# Designing a minibinder for a TlpA family protein disulfide reductase

The target is a TlpA family protein disulfide reductase from Flavobacteriaceae.

Target sequence: MKNILILFLSFGLFVHGQKKQDSIEYDIEKLKEQHGLVHFMKDQATDFNVKMINGDTIKLSDLKGKVVLLNFWATWCGPCLAEFKEIPEKILKPFNNDNFFFLSISRGEREGKVKRMMSKLKESGIEFNVGIDPKKEIWNMYATKYIPKNFVIDKNGIIRYIYSGYSEESVNILANEIKKLLAE

Starting binder: MDELAELLGVTRVELEVQILQRDYAAEYYKELGIDEEEDNEDEEMTEEAWALWEEFKKEFEKGVKEIKEAAQ

This is the structural model for those sequences.
């Protein structure tokens, strides 16, 4: 049995702002490293090919003209799976048109494991195509840590929004950003 | 903080929530023995892992409420 130690107090103190540092200027490069970012907003999204579990291969640059939600996840990621429960209703259904593409990629996992998870999720009403990135080659172009990780890419292939993690409102925020970019 | 928020295209409150979620998720994975930077090929979502996630989610959402209240 794993030792379950929850350090909520130190976590809250660290983030709560009780250590106000009024004169601290964040080093952007240090913040990038701390947040596991390779790409920033306004970057041209790095092109790649990804094998999808349905057998298709998708090249990111072929999606120019569409708003793309590029999503990185893994089968062991509780927050990612919680996010997936919201995706059909909040992302796929409202944006079911030719101008939007949901590109979800499992980072660092073999095809068989990913297929098994998606088959299990289908039994719960969660069904969409996902890509595989077993060597993290695509993941490493975009980030180094913290999943779920979401990049909202506009019709010209430019990263316009980056969201790390999952919260009660995070999928609503992503949907709002997608809607804005679709109207451009 | 404002510079990172701008680089991500989020508000300051949204960034604070993301940082909080990140730190709770990191502790969750630490309790499970998951290194997010590793392969993790052998890891599975067990019933214990799901139960632990629910406990972390509960505390995380409480922290989110505090952040939003402080920003009023």
């Amino acid at each position: 049995m794993k030792n379950i130690l929850i350090l909520f107090l130190s976590f809250g103190l660290f983030v709560h702002g009780q250590k106000k540092q009024d004169s601290i200027e964040y080093d952007i490069e240090k913040l990038k490293e701390q947040h596991g970012l390779v790409h920033f907003m306004k970057d041209q999204a790095t092109d790649f090919n990804v094998k999808m579990i349905n057998g298709d291969t998708i090249k990111l640059s072929d999606l120019k003209g569409k708003v793309v939600l590029l999503n990185f996840w893994a089968t062991w990621c509780g927050p990612c799976l919680a996010e997936f429960k919201e995706i059909p209703e909040k992302i796929l259904k409202p944006f079911n048109n030719d101008n939007f593409f949901f590109l979800s990629i499992s980072r660092g996992e073999r095809e068989g494991k990913v297929k098994r998870m998606m088959s299990k999720l289908k039994e719960s009403g969660i069904e969409f195509n996902v890509g595989i990135d077993p060597k993290k080659e695509i993941w490493n172009m975009y980030a180094t840590k913290y999943i779920p990780k979401n990049f909202v890419i506009d019709k010209n292939g430019i990263i316009r929004y980056i969201y790390s993690g999952y919260s009660e409102e995070s999928v609503n925020i992503l949907a709002n950003e997608i809607k804005k970019l679709l109207a451009e | 903080m404002d510079e990172l928020a701008e680089l991500l295209g989020v508000t300051r409150v949204e960034l604070e929530v993301q940082i909080l979620q990140r730190d709770y998720a990191a502790e969750y994975y630490k309790e499970l023995g998951i290194d997010e930077e590793e392969d993790n090929e052998d890891e599975e979502m067990t019933e214990e892992a799901w139960a632990l996630w629910e406990e972390f989610k509960k505390e995380f959402e409480k922290g989110v409420k505090e952040i939003k209240e402080a920003a009023q």

All structures and binding outcomes here are computational predictions, and none has been measured.

## D to I at position 39

This mutation is predicted to weaken binding, so the starting binder remains the working design. D39 sits in the binder's long loop, grazing target W76, G108 and K136. With isoleucine there, the binder cannot be placed reliably. Losing a negative charge near the target's lysine may be the cost.

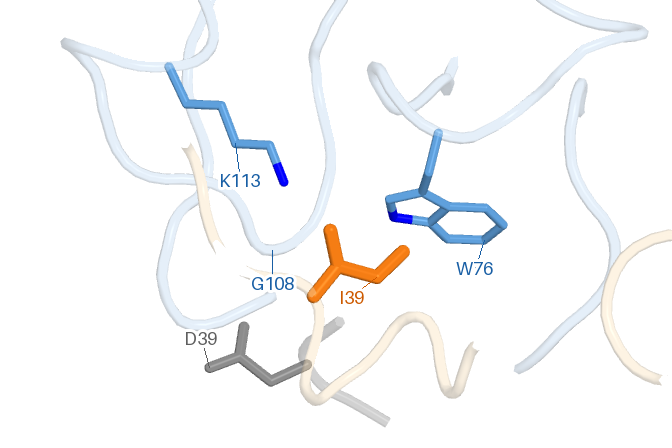
D to I at position 39, overlaid on the earlier pose near target W76, G108 and K113, with the old side chain gray, the new one orange and target residues blue. Throughout, dashed lines are the polar contacts of just the one model drawn; the discussion ignores those that don't recur across predictions.

## L to M at position 7, D to W at position 23, W to I at position 53

The variant scores below the working design, and its pose is uncertain. In the first helix, L7 lies against target I28 and F40 and shares a backbone hydrogen bond with M41. W53, in the third helix, rests on target P79, while D23 has no lasting partner. Giving up a favorable ring-on-proline contact could hurt, but the blame cannot be assigned to one mutation.

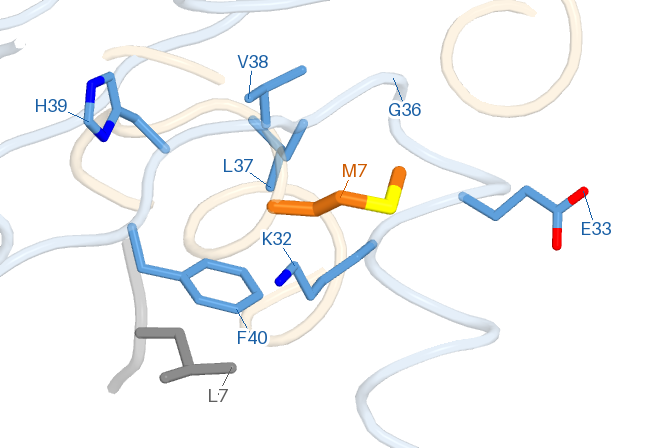
L to M at position 7, overlaid on the earlier pose near target L37, V38 and F40.

## L to F at position 32, N to Q at position 40, E to M at position 59

Together these are predicted to bind worse, with no dependable pose. Only the loop residue N40 has consistent contacts to lose: it leans on target W76 and hydrogen-bonds to K113 through its backbone. A longer glutamine might fit poorly, though either helix mutation could also be responsible.

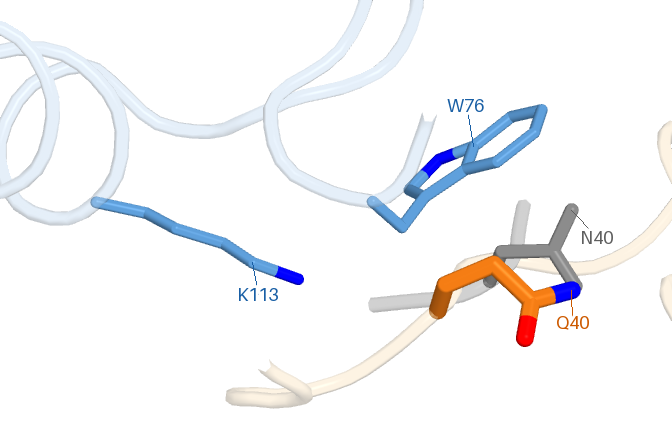
N to Q at position 40, with target W76 and K113.

## V to N at position 17

The predicted effect is negative. V17, in the second helix, only brushes target Y163 and S167, yet the variant has no trustworthy placement. Asparagine is polar and a poor helix former, so it may unsettle this stretch of the binder.

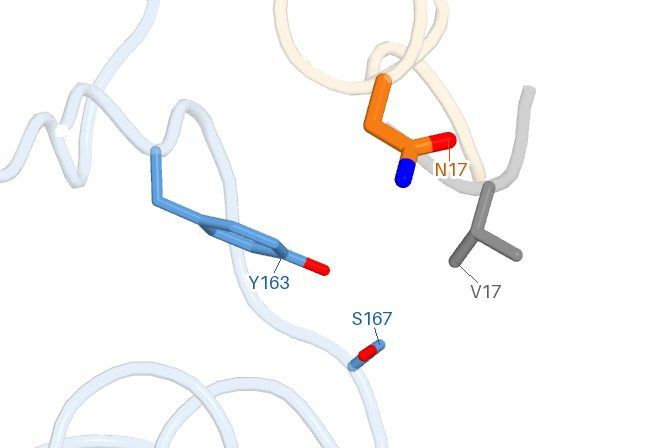
V to N at position 17, overlaid on the earlier pose beside target Y163 and S167.

## L to A at position 20

This variant is predicted to bind far better and becomes the working design. Neither side chain holds a lasting target contact from this spot in the second helix. Elsewhere, binder Y28 now meets target G78, and binder D39 gains a backbone hydrogen bond to W76 and a salt bridge to K136. Binder E36 slips off W76. The benefit looks indirect: a smaller residue may let the binder settle differently.

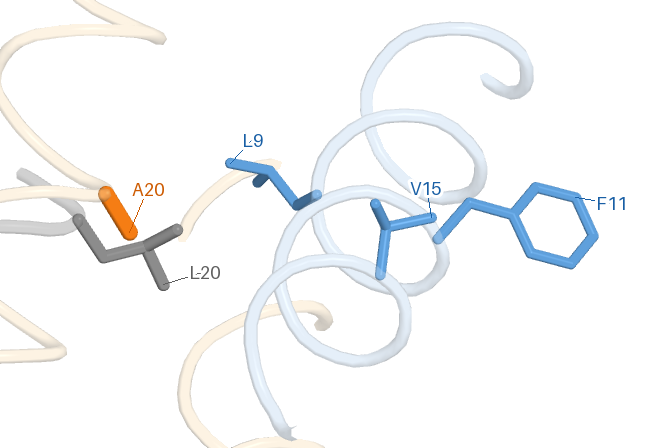
L to A at position 20, with target L9, F11 and V15.

## Q to M at position 18

Predicted binding falls far below that of the working design. From the second helix, Q18 lies along target Y163 and S164 and hydrogen-bonds to the S164 backbone. Methionine is similar in length but lacks the amide that makes this bond, which may be why the variant has no reliable pose.

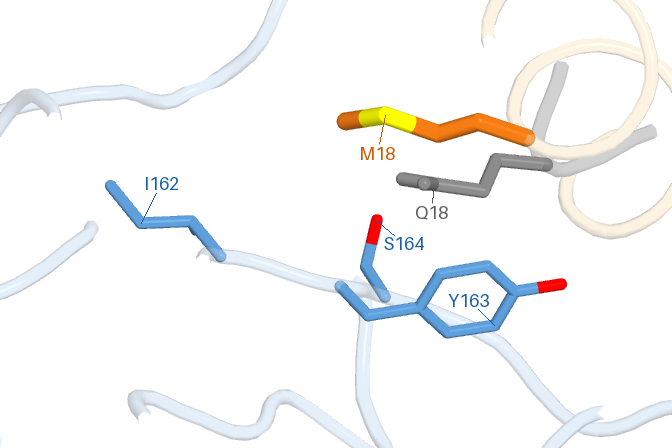
Q to M at position 18, overlaid on the earlier pose beside target I162, Y163 and S164.

## E to F at position 3, E to L at position 6, L to M at position 8

These first-helix mutations are predicted to weaken binding sharply, and the placement becomes uncertain. Beforehand, E3 touches target Y26 and E6 skims M41. L8 nestles against target L37 and I162, sharing a backbone hydrogen bond with the latter. Either altered packing at position 8 or the loss of surface charge could explain the drop.

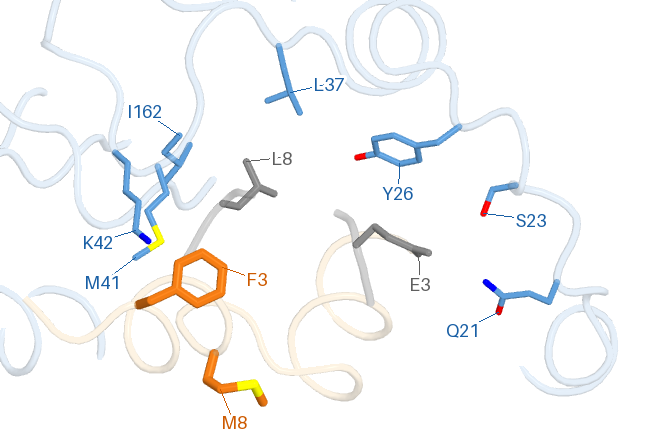
L to M at position 8 and E to F at position 3, overlaid on the earlier pose near target Y26, L37, M41 and I162.

## E to F at position 43

The predicted effect is strongly positive, and the mutation joins the working design. E43, in the loop, offers just a backbone hydrogen bond to target K113. Phenylalanine keeps that bond and adds contact with target W76, whose broad ring plausibly suits an aromatic neighbor better than a charged one. Binder E36 also returns to W76 and binder R22 presses against H35, while binder M45 leaves G78.

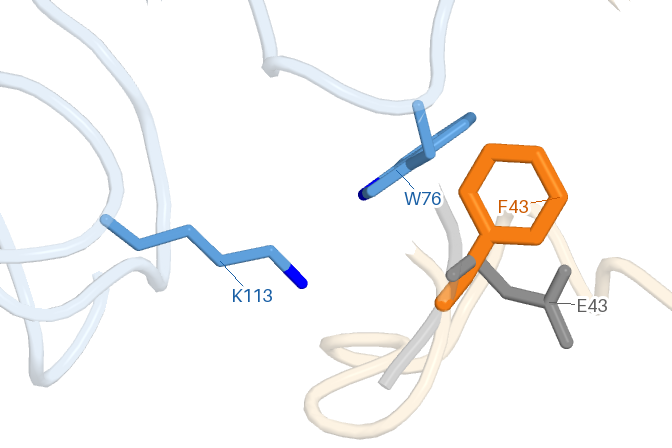
E to F at position 43, with target W76 and K113.

## L to F at position 7

This one scores below the working design and is dropped. The ring reaches target I28 as well as F40, but the backbone hydrogen bond between L7 and target M41 disappears. The extra bulk may push the first helix out of position, costing more than the added contact returns.

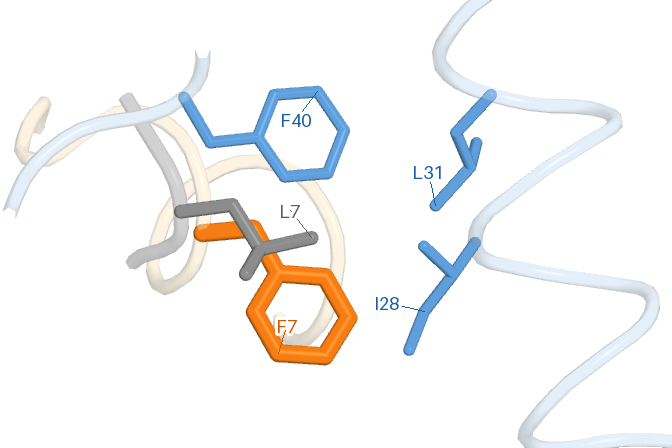
L to F at position 7, with target I28, L31 and F40.

## R to E at position 22

Predicted binding is essentially unchanged, so the working design keeps arginine. Both residues hydrogen-bond to target H35 and lie against Y146, although glutamate loses the packing against H35. This second-helix site seems to accept a long polar side chain of either charge.

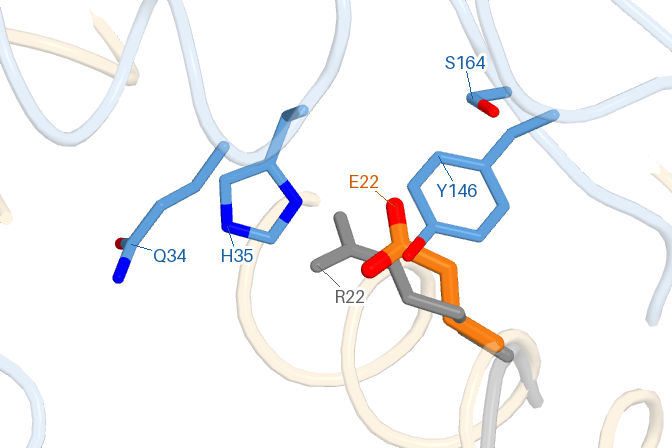
R to E at position 22, with target H35 and Y146.

## Q to F at position 21, R to E at position 22, K to Q at position 57

The combination is predicted to strengthen binding, and all three mutations are carried forward. Where Q21 touches only target G165, F21 spreads across P79, P148, G165 and Y166, a largely nonpolar patch suited to a ring. Position 22 keeps its partners, target H35 and Y146, and position 57 stays against Y166. Binder E37 also gains a salt bridge to target K145.

Since R to E alone makes little difference, F21 is a tempting explanation, but no variant separates it from Q57.

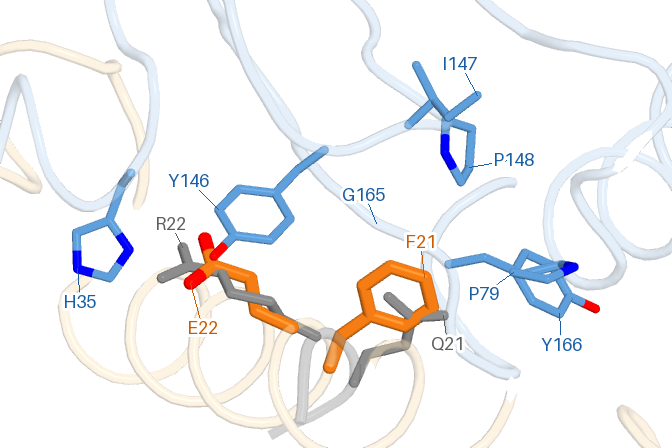
Q to F at position 21 and R to E at position 22, with target H35, P79, Y146, P148, G165 and Y166.

## E to Q at position 61

The variant scores level with the working design and is not kept. E61, in the third helix, hydrogen-bonds to the backbone of target E168 despite their like charges. Glutamine preserves the bond and removes the repulsion, but loses touch with target S167. The repulsion may be mild, or the changes may cancel.

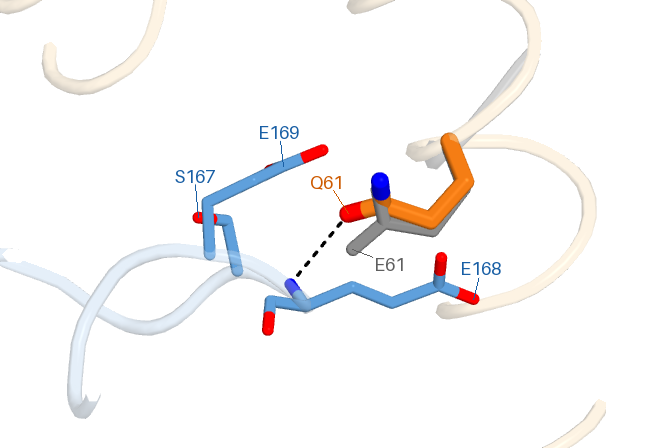
E to Q at position 61, with target S167, E168 and E169.

## L to F at position 4, E to K at position 22, Y to M at position 29

This set is predicted to bind worse. L4 fits against target I28, L31 and L37, whereas F4 shifts toward K32 and H35, keeping only L31. M29 scarcely reaches target W76, which Y29 rests against. K22 retains the contacts of E22, though the salt bridge from binder E37 to target K145 is lost. Poorer packing at position 4 or 29 is a plausible cause, but neither is tested alone.

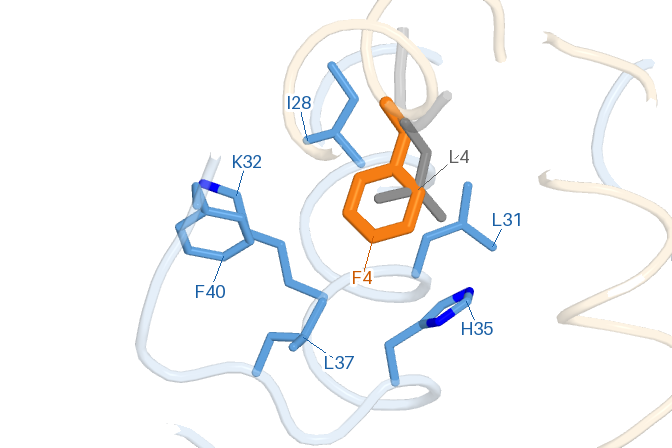
L to F at position 4, with target I28, L31, K32, H35 and L37.

## E to W at position 38

Here the predicted effect is negative. This loop position hydrogen-bonds to target R107 through its backbone either way, and tryptophan finds no new partner. Salt bridges from binder E37 to target K145 and from binder E54 to target K85 disappear. Trading a charge for bulk may disturb how the acidic loop meets its basic surroundings.

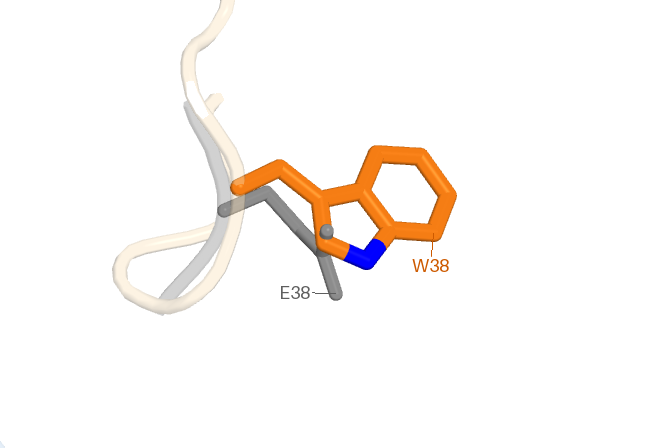
E to W at position 38, with no target residue close enough to draw.

## F to Y at position 43

The two score about the same, and phenylalanine stays. Tyrosine keeps both the contact with target W76 and the backbone hydrogen bond to K113. The ring appears to be what matters, as the hydroxyl gains no partner.

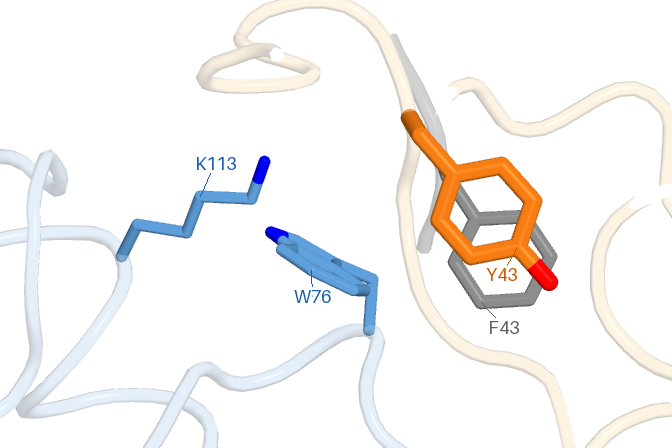
F to Y at position 43, with target W76 and K113.

## D to F at position 2

The predicted effect is neutral, and the mutation is left out. At the start of the first helix, neither residue engages the target consistently, so the ring has no evident role.

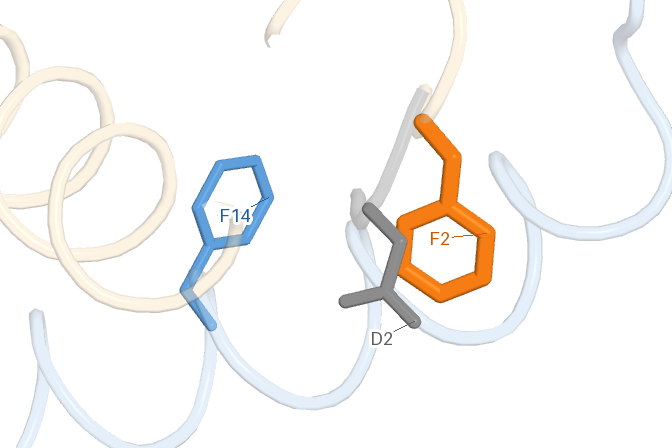
D to F at position 2, with target F14.

## The final design

The best design carries A20, F21, E22, F43 and Q57. It has a confidently modelled interface and is predicted to bind far better than the starting binder.

Final sequence: MDELAELLGVTRVELEVQIAFEDYAAEYYKELGIDEEEDNEDFEMTEEAWALWEEFQKEFEKGVKEIKEAAQ

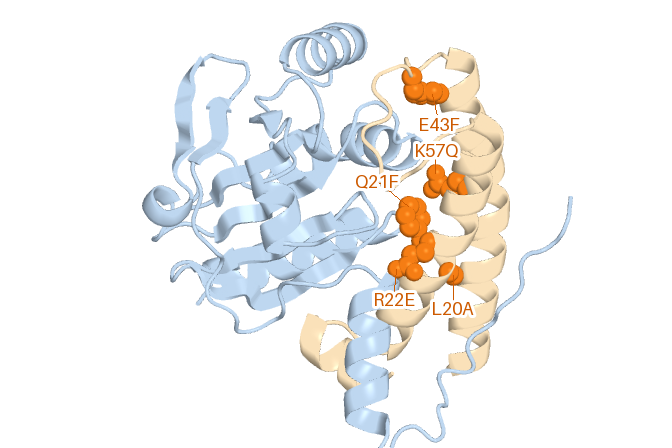
The final complex, with the target pale blue, the binder pale orange and the mutated side chains as orange spheres.

## What the predictions favor

The predictions favor aromatic side chains around target W76 and P79. Binder position 43 takes F or Y against W76, alongside Y29. F21, Y28 and W53 gather around P79, though their individual contributions are untested.

In the first helix, the preferred design keeps leucines at positions 4, 7 and 8, with backbone hydrogen bonds to target M41 and I162. The second helix does best with V17, a hydrogen-bonding glutamine at 18 and a small alanine at 20. Position 22 tolerates R or E. The loop stays acidic, with binder E37, D39, E41 and E44 pairing with target lysines and arginines.

The changes to avoid are hydrophobic replacements for Q18, E38 or D39, asparagine at 17 and phenylalanine at 7. Added bulk is predicted to pay off where it meets a suitable surface and leaves the existing hydrogen bonds intact.